The target is tRNA-specific adenosine deaminase from the Terrabacteria group, an enzyme that converts adenosine to inosine in transfer RNA. The binding site runs along its N-terminal tail and first helix, with a few neighboring residues from later in the chain.

Target sequence: MKQPDDVFYMGEALKEAEEALKHGEVPVGAVVVRNGEIVGRGRNGREEAFDISSHAEINAMKDAAKRLGRWDLSDCSLYVTLEPCLMCAGAILQARVRYLCFGACDEKAGAVVSNFYVFDSKNAYTPPLIDKNVLKNECECILKTFFGKRRLEER

The starting design is a 63-residue minibinder with two helices joined by a loop: GMTREERREELERRAEAIVDEANDLFRDHIRRGGYHDPELRAELRRRLRRLHARWDRIMAEID

Predicted structure:
């Protein structure tokens, strides 16, 4: 179930998405939270870094791991403005993330509830608890700005 | 009189209403230019913490 604090942290993720937009990247942002403190931040950076793995989620989890001095994020929550793709959903499992919250669904590449259901599959990892549609309209609006399409507003 | 299911549904509706309040606070925060204003950000944080405390009390009754 969605929580009021999810709104604050998704707002911080949106701030990272705004930075991605300014740099000509698909505007996706993410934050990692531990004990009420943001310990990692990330934004989409594929074009700037020439790196297909430079997604907001990956960058935020790497930032948190570096700050915490460990790869294990099992006491952390991840907030991301767009539904994780297949690559990022796998990374979320590998990092043992406890809670995943995303704003907008990704009908084309989403791997949580849209095209794949990575966390519903039988596997050796404990999947995160999941909430979705937090600040959904705001998360969709920034993507629409980037793609110049009004199709998302009509849904 | 209220069944366990009816009581749970009422508590969930109240919890959802608090999240709706949180969404409204965020919308107002952005309208006021809050992304880059530390005082507005701190005010938003305080208000959301108060809403979260109310939400927590409701969730404790569901469990």
């Amino acid at each position: 179930m969605k929580q009021p604090d999810d709104v604050f942290y998704m707002g911080e993720a949106l701030k990272e998405a705004e930075e991605a937009l300014k740099h000509g990247e698909v505007p996706v942002g993410a934050v990692v939270v531990r004990n009420g403190e943001i310990v990692g931040r990330g934004r989409n950076g594929r074009e700037e870094a020439f790196d297909i793995s430079s997604h907001a989620e990956i960058n935020a989890m790497k930032d948190a791991a570096k700050r915490l001095g460990r790869w294990d994020l099992s006491d952390c929550s991840l907030y991301v403005t767009l539904e994780p793709c297949l690559m990022c959903a796998g990374a979320i499992l590998q990092a043992r993330v406890r809670y995943l919250c995303f704003g907008a669904c990704d009908e084309k590449a989403g791997a949580v509830v849209s095209n794949f259901y990575v966390f519903d599959s039988k596997n050796a990892y404990t999947p995160p608890l999941i909430d979705k549609n937090v600040l959904k309209n705001e998360c969709e609006c920034i993507l629409k700005t980037f793609f110049g399409k009004r199709r998302l507003e009509e849904r | 009189g209220m069944t366990r299911e009816e009581r749970r549904e009422e508590l969930e509706r109240r919890a959802e209403a608090i999240v709706d309040e949180a969404n409204d606070l965020f919308r107002d925060h952005i309208r006021r230019g809050g992304y880059h204003d530390p005082e507005l950000r701190a005010e938003l944080r305080r208000r959301l913490r108060r809403l979260h405390a109310r939400w927590d009390r409701i969730m404790a009754e569901i469990d």

All the structures here are computed, and every binding outcome is a prediction drawn from them, with nothing measured at the bench. Each variant is made from the best design so far, the current lead, and compared with it.

Would A22F, in the binder's first helix, compromise its hold on the target?

Result: Yes, the predicted hold is far weaker. Binder A22 nestles against target P4 and V7, whereas with phenylalanine there is no reliable bound arrangement to inspect. The likely explanation is size: a space that suits a methyl group may have no room for an aromatic ring. The starting design remains the current lead.

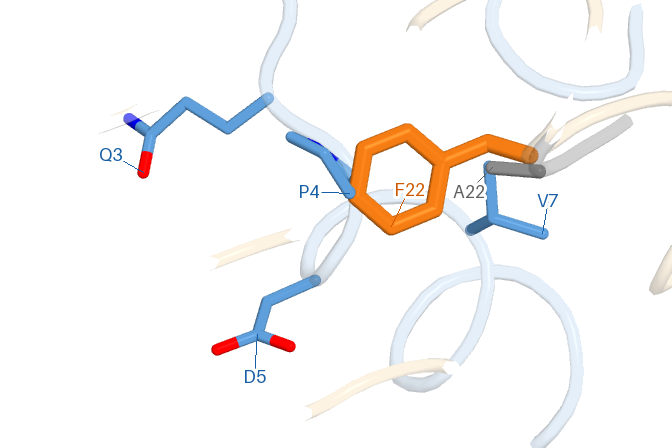
The A22F variant is laid onto the earlier design's pose, with the old side chain in gray, the new one in orange and target Q3, P4, D5 and V7 in blue. The close-ups each come from a single predicted structure, whose polar contacts are dashed; only those that persist from model to model count as bonds in the text.

Does the H36F variant, edited in the binder's loop, hold on to the target more tightly?

Result: Seemingly not; its modelled grip stays similar. Binder H36 has no consistent partner in the starting design, while phenylalanine lies against target K15, E18, E19 and K22. Elsewhere, binder E12 loses touch with target M1, and binder W55 loses its hydrogen bond to the backbone of target K2. A greasy ring may gain little among charged residues, or those losses may cancel the gain. H36 stays.

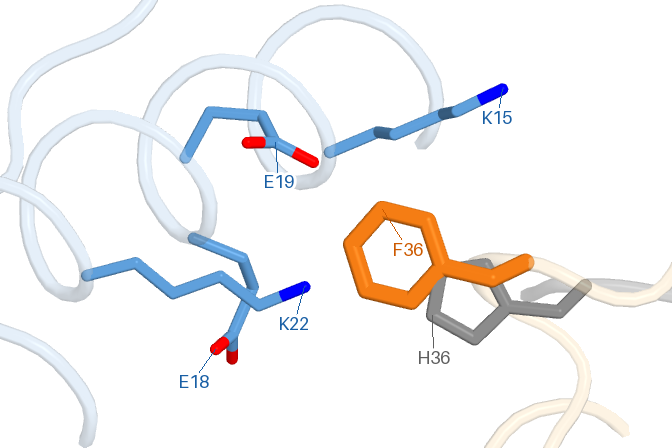
H36F is shown with target K15, E18, E19 and K22.

Does binding get worse or better with F26D, in the binder's first helix?

Result: Much worse, according to the prediction. Binder F26 rests on a nonpolar patch formed by target V7, G11, L14 and L135. With aspartate, the binder can no longer be placed on the target with any certainty. Aspartate is short and charged, so it probably both fails to cover the patch and resists being buried there. The edit is dropped.

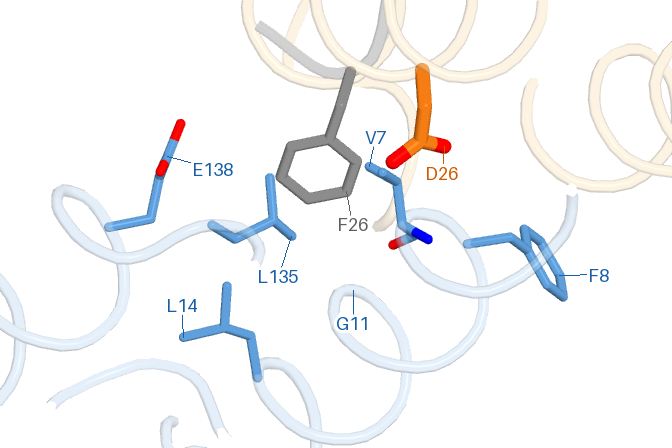
F26D is shown with target V7, F8, G11, L14, L135 and E138.

Is H52Q, in the binder's second helix, likely to compromise the hold?

Result: Unlikely; the hold is predicted to tighten greatly. Binder H52 sits against target Q3, P4 and D5 and hydrogen bonds to the backbone of D5. Glutamine preserves all of this and adds a hydrogen bond to target Q3. Its flexible side chain ends in an amide that can both donate and accept, which may let it satisfy these partners more comfortably than a rigid ring can. The H52Q variant becomes the current lead.

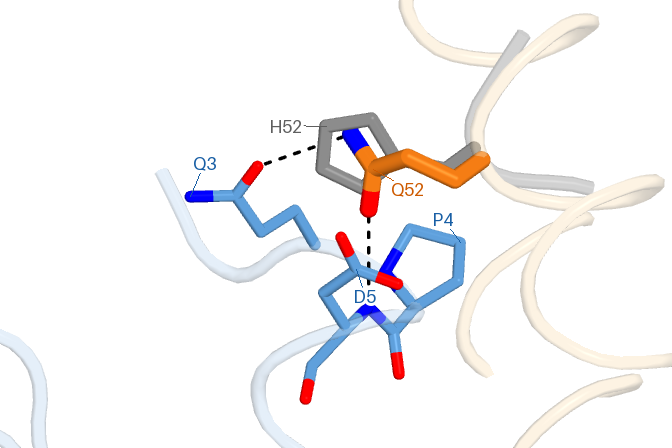
H52Q is shown with target Q3, P4 and D5.

Does adding L48N, one turn earlier in that helix, make the binder hold on more tightly?

Result: Seemingly yes; predicted binding improves. Binder L48 makes nonpolar contact with target V7 and F8. Asparagine instead touches target P4 and hydrogen bonds to target D5. Meanwhile, binder F26 lets go of target V7, and binder R41 of target F8. A well-placed polar bond near the start of the target helix appears to be worth more than the packing given up. The current lead is now H52Q+L48N.

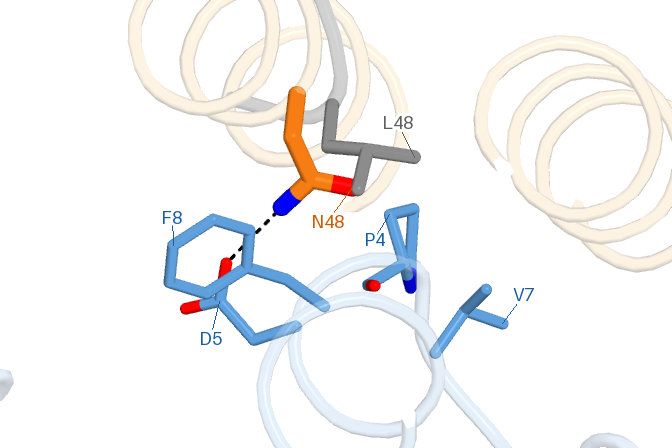
L48N is shown with target P4, D5, V7 and F8.

Is binding worse or better with R45M, also in the binder's second helix?

Result: Most likely neither, going by the prediction. In the current lead, binder R45 leans on target F8 and hydrogen bonds to the backbone of target G36. Methionine keeps the F8 contact but gives up the bond. This suggests that the bond is dispensable, and that a long nonpolar side chain can stand in for arginine's hydrocarbon stem. The lead keeps R45.

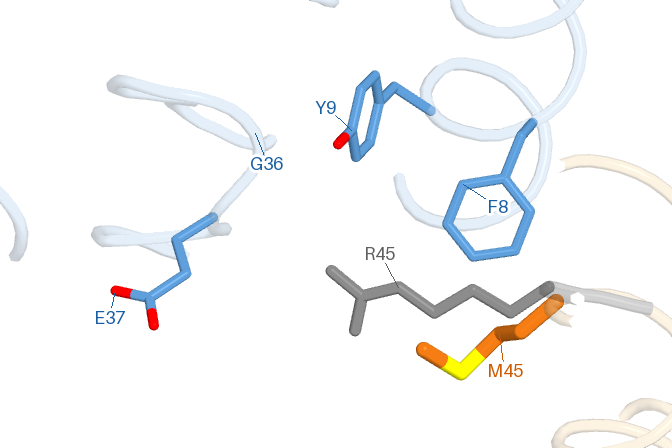
R45M is shown with target F8, Y9, G36 and E37.

Would H29A, in the binder's first helix, compromise the hold?

Result: Yes, it is expected to weaken it. Neither histidine nor alanine makes lasting contact with the target here, but the neighbors rearrange. Binder F26 shifts from target G11 and L14 toward V7 and F8, binder I30 meets target E138, and binder L44 loses target F8. H29 may help position the residues that do touch the target, though no direct contact explains the result. H29 is retained.

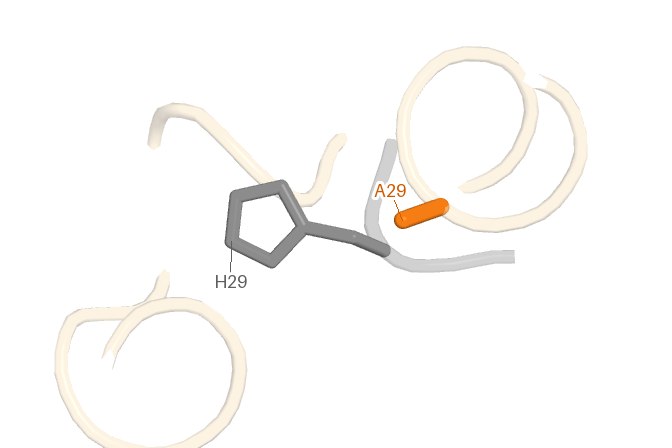
H29A is shown with no target residue close enough to be drawn.

Does the Q52L variant grip the target more tightly?

Result: Seemingly not; its computed grip loosens. Leucine touches only target P4, giving up glutamine's contacts and hydrogen bonds with target Q3 and D5. Binder N48 gains a hydrogen bond to the backbone of target P4, apparently too little to compensate. Since leucine is roughly glutamine's size, the missing amide is the probable cause. Q52 stays.

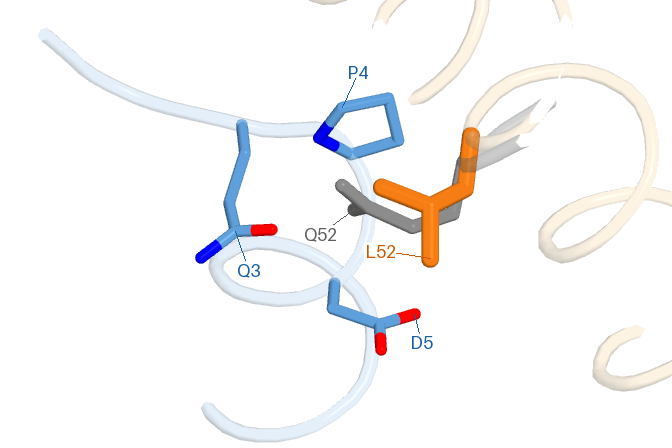
Q52L is shown with target Q3, P4 and D5.

Does binding get worse or better with N48Y?

Result: Worse, the prediction suggests. Tyrosine spreads across target P4, V7 and F8, but the hydrogen bond to target D5 disappears, and binder Q52 loses contact with target P4. The large ring may crowd that neighbor. Both tyrosine and the original leucine reach V7 and F8, and both are predicted to trail asparagine, which points to the D5 bond as the more useful interaction. N48 stays.

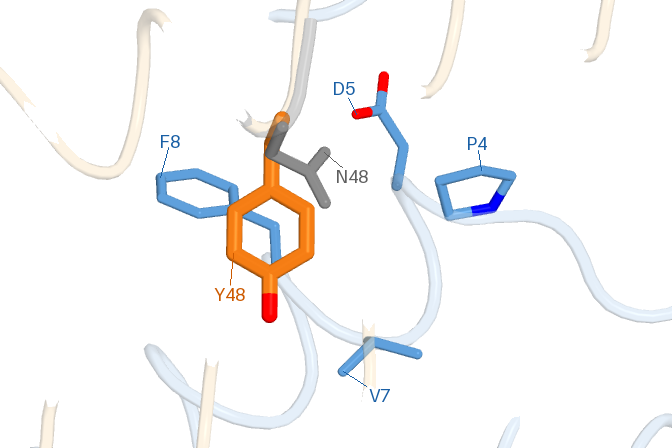
N48Y is shown with target P4, D5, V7 and F8.

Would Y35D, in the binder's loop, weaken the hold?

Result: Unlikely; the modelled hold is about the same. In the current lead, binder Y35 lies against target L14 and K15. Aspartate loses L14 and forms a salt bridge with K15, but also sits near the negative charge of target E18. Elsewhere, binder F26 regains target V7, while binder R41 loses both its salt bridge to target E12 and its closeness to the like-charged target R41. These gains and losses plausibly balance, and the lead is unchanged.

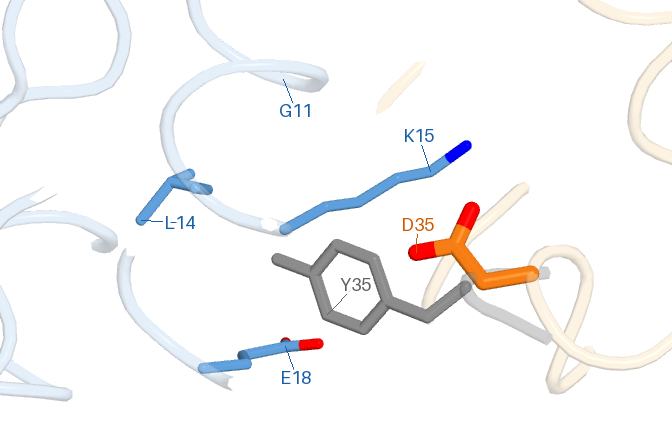
Y35D is shown with target G11, L14, K15 and E18.

Does the Q52N variant hold on more tightly?

Result: Seemingly not; its predicted grip slackens. Asparagine offers the same amide on a side chain one carbon shorter. It still touches target P4 and D5, and hydrogen bonds to both the backbone and side chain of D5, but no longer reaches target Q3. Binder V19 gains contact with target P4, and binder N48 bonds to that residue's backbone, without making up the difference. Reach seems to matter along with chemistry, and the lead keeps glutamine.

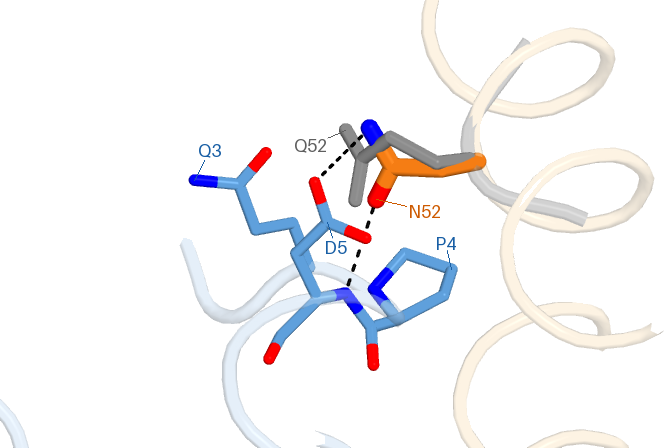
Q52N is shown with target Q3, P4 and D5.

Which way does binding move with A15Y, in the binder's first helix?

Result: It is predicted to get worse. Binder A15 only grazes target M1. Tyrosine makes fuller contact with it, while binder E12 loses its own contact with M1 and binder N48 gains a hydrogen bond to the backbone of target P4. The ring may just displace another partner at a chain end that is probably mobile, but the contacts do not clearly account for the decline. The edit is set aside.

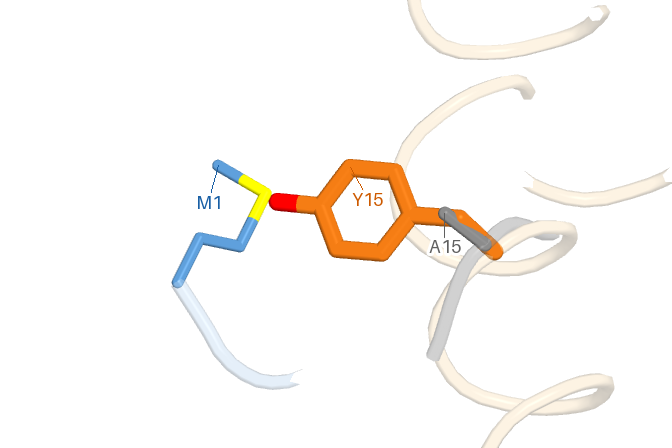
A15Y is shown with target M1.

Is Y35R likely to compromise the binder's hold?

Result: Unlikely; the computed hold stays much the same. Arginine trades tyrosine's contacts with target L14 and K15 for a salt bridge with target E18. Binder F26 also picks up target V7, and binder N48 bonds to the backbone of target P4. Aromatic, negative and positive side chains all fare alike at this loop position, perhaps because surrounding water dampens their interactions. Y35 remains.

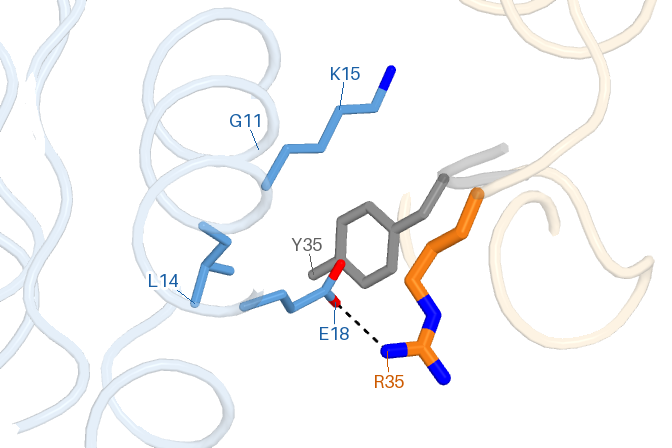
Y35R is shown with target G11, L14, K15 and E18.

Does the Q52R variant cling to the target more tightly?

Result: Seemingly not; its predicted grip is far looser. Arginine hydrogen bonds to target Q3, touches target P4 and D5, and forms a salt bridge with D5, while binder F26 regains target V7. What goes missing is glutamine's snug fit against Q3 and its hydrogen bond to the D5 backbone. A bulky charged group probably fits poorly where the smaller amide sat, and the salt bridge does not rescue it. The edit is dropped.

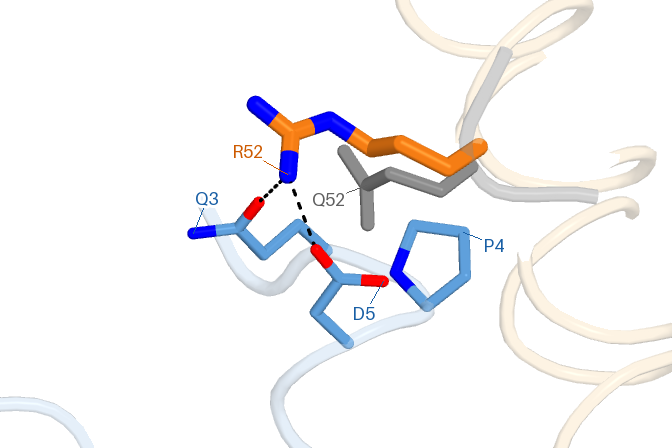
Q52R is shown with target Q3, P4 and D5.

Does binding get worse or better with L44Y, in the binder's second helix?

Result: Most likely neither; the prediction hardly moves. Leucine and tyrosine both rest against target F8, and binder F26 again gains target V7. The larger ring finds no additional partner, so leucine appears to supply enough nonpolar surface already. The lead keeps L44.

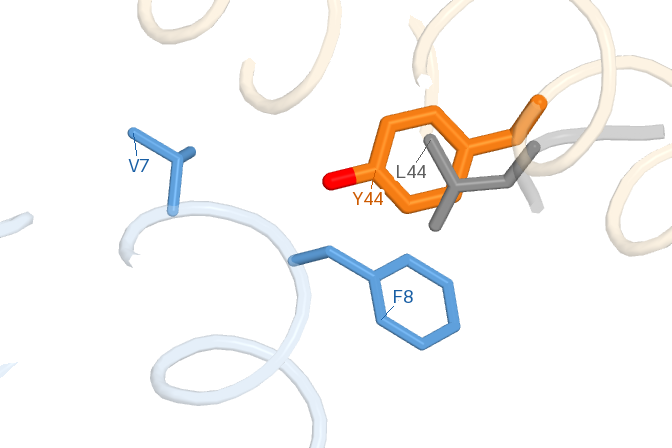
L44Y is shown with target V7 and F8.

Would R41Y, in the binder's second helix, compromise the hold?

Result: Unlikely; the hold is expected to stay about the same. Binder R41 forms a salt bridge with target E12 but lies near another positive charge, the target's own R41. Tyrosine removes that repulsion, touches target F8 and E12, and hydrogen bonds to E12. It looks like an even exchange for the salt bridge, and the edit is not carried forward.

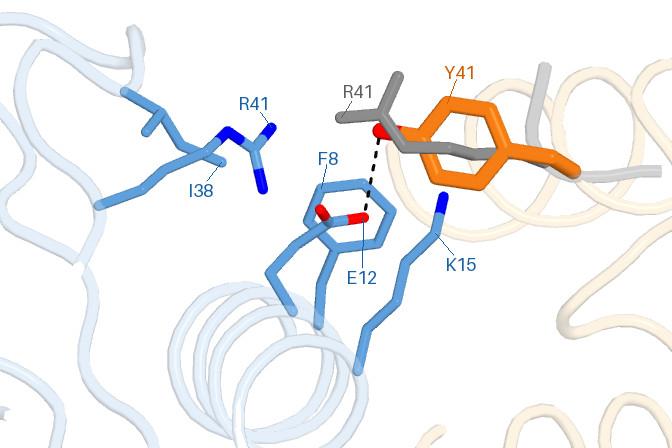
Binder R41Y is shown with target F8, E12, K15, I38 and R41.

The best design overall is H52Q+L48N. It is predicted to bind far better than the starting design, and its interface is modelled with confidence.

Final sequence: GMTREERREELERRAEAIVDEANDLFRDHIRRGGYHDPELRAELRRRNRRLQARWDRIMAEID

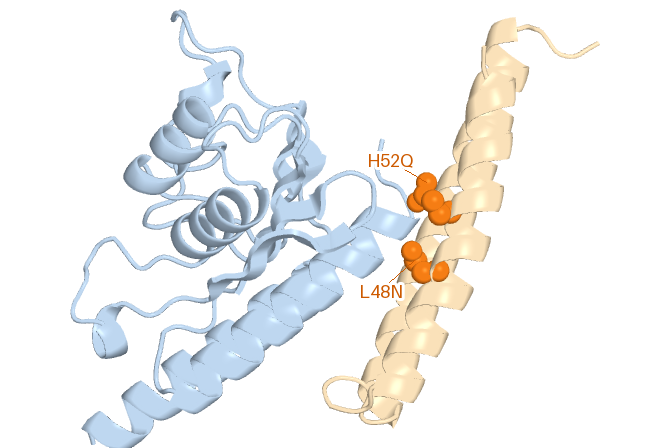
The whole final complex is shown with the target in pale blue, the binder in pale orange and the side chains changed by H52Q+L48N as orange spheres.

So what does this target want from a binder? The predictions favor neutral amides of the right length facing target Q3, P4 and D5. At binder position 52, that means glutamine, which hydrogen bonds to both Q3 and the D5 backbone and outperforms histidine, leucine, asparagine and arginine. At binder position 48, it means asparagine bonded to D5, in preference to leucine or tyrosine.

On the binder's first helix, the predictions favor a small side chain at 22, a nonpolar ring at 26 against target G11, L14 and L135, and histidine over alanine at 29. Binder V19, L51, W55 and M59 also line the target's N-terminal end, though their contributions were not tested. Binder positions 35, 36, 41, 44 and 45 accept the replacements tried with little predicted change. The things to avoid are bulky rings at binder positions 15, 22 and 48, a negative charge at 26, and trading the fit of Q52 for a salt bridge.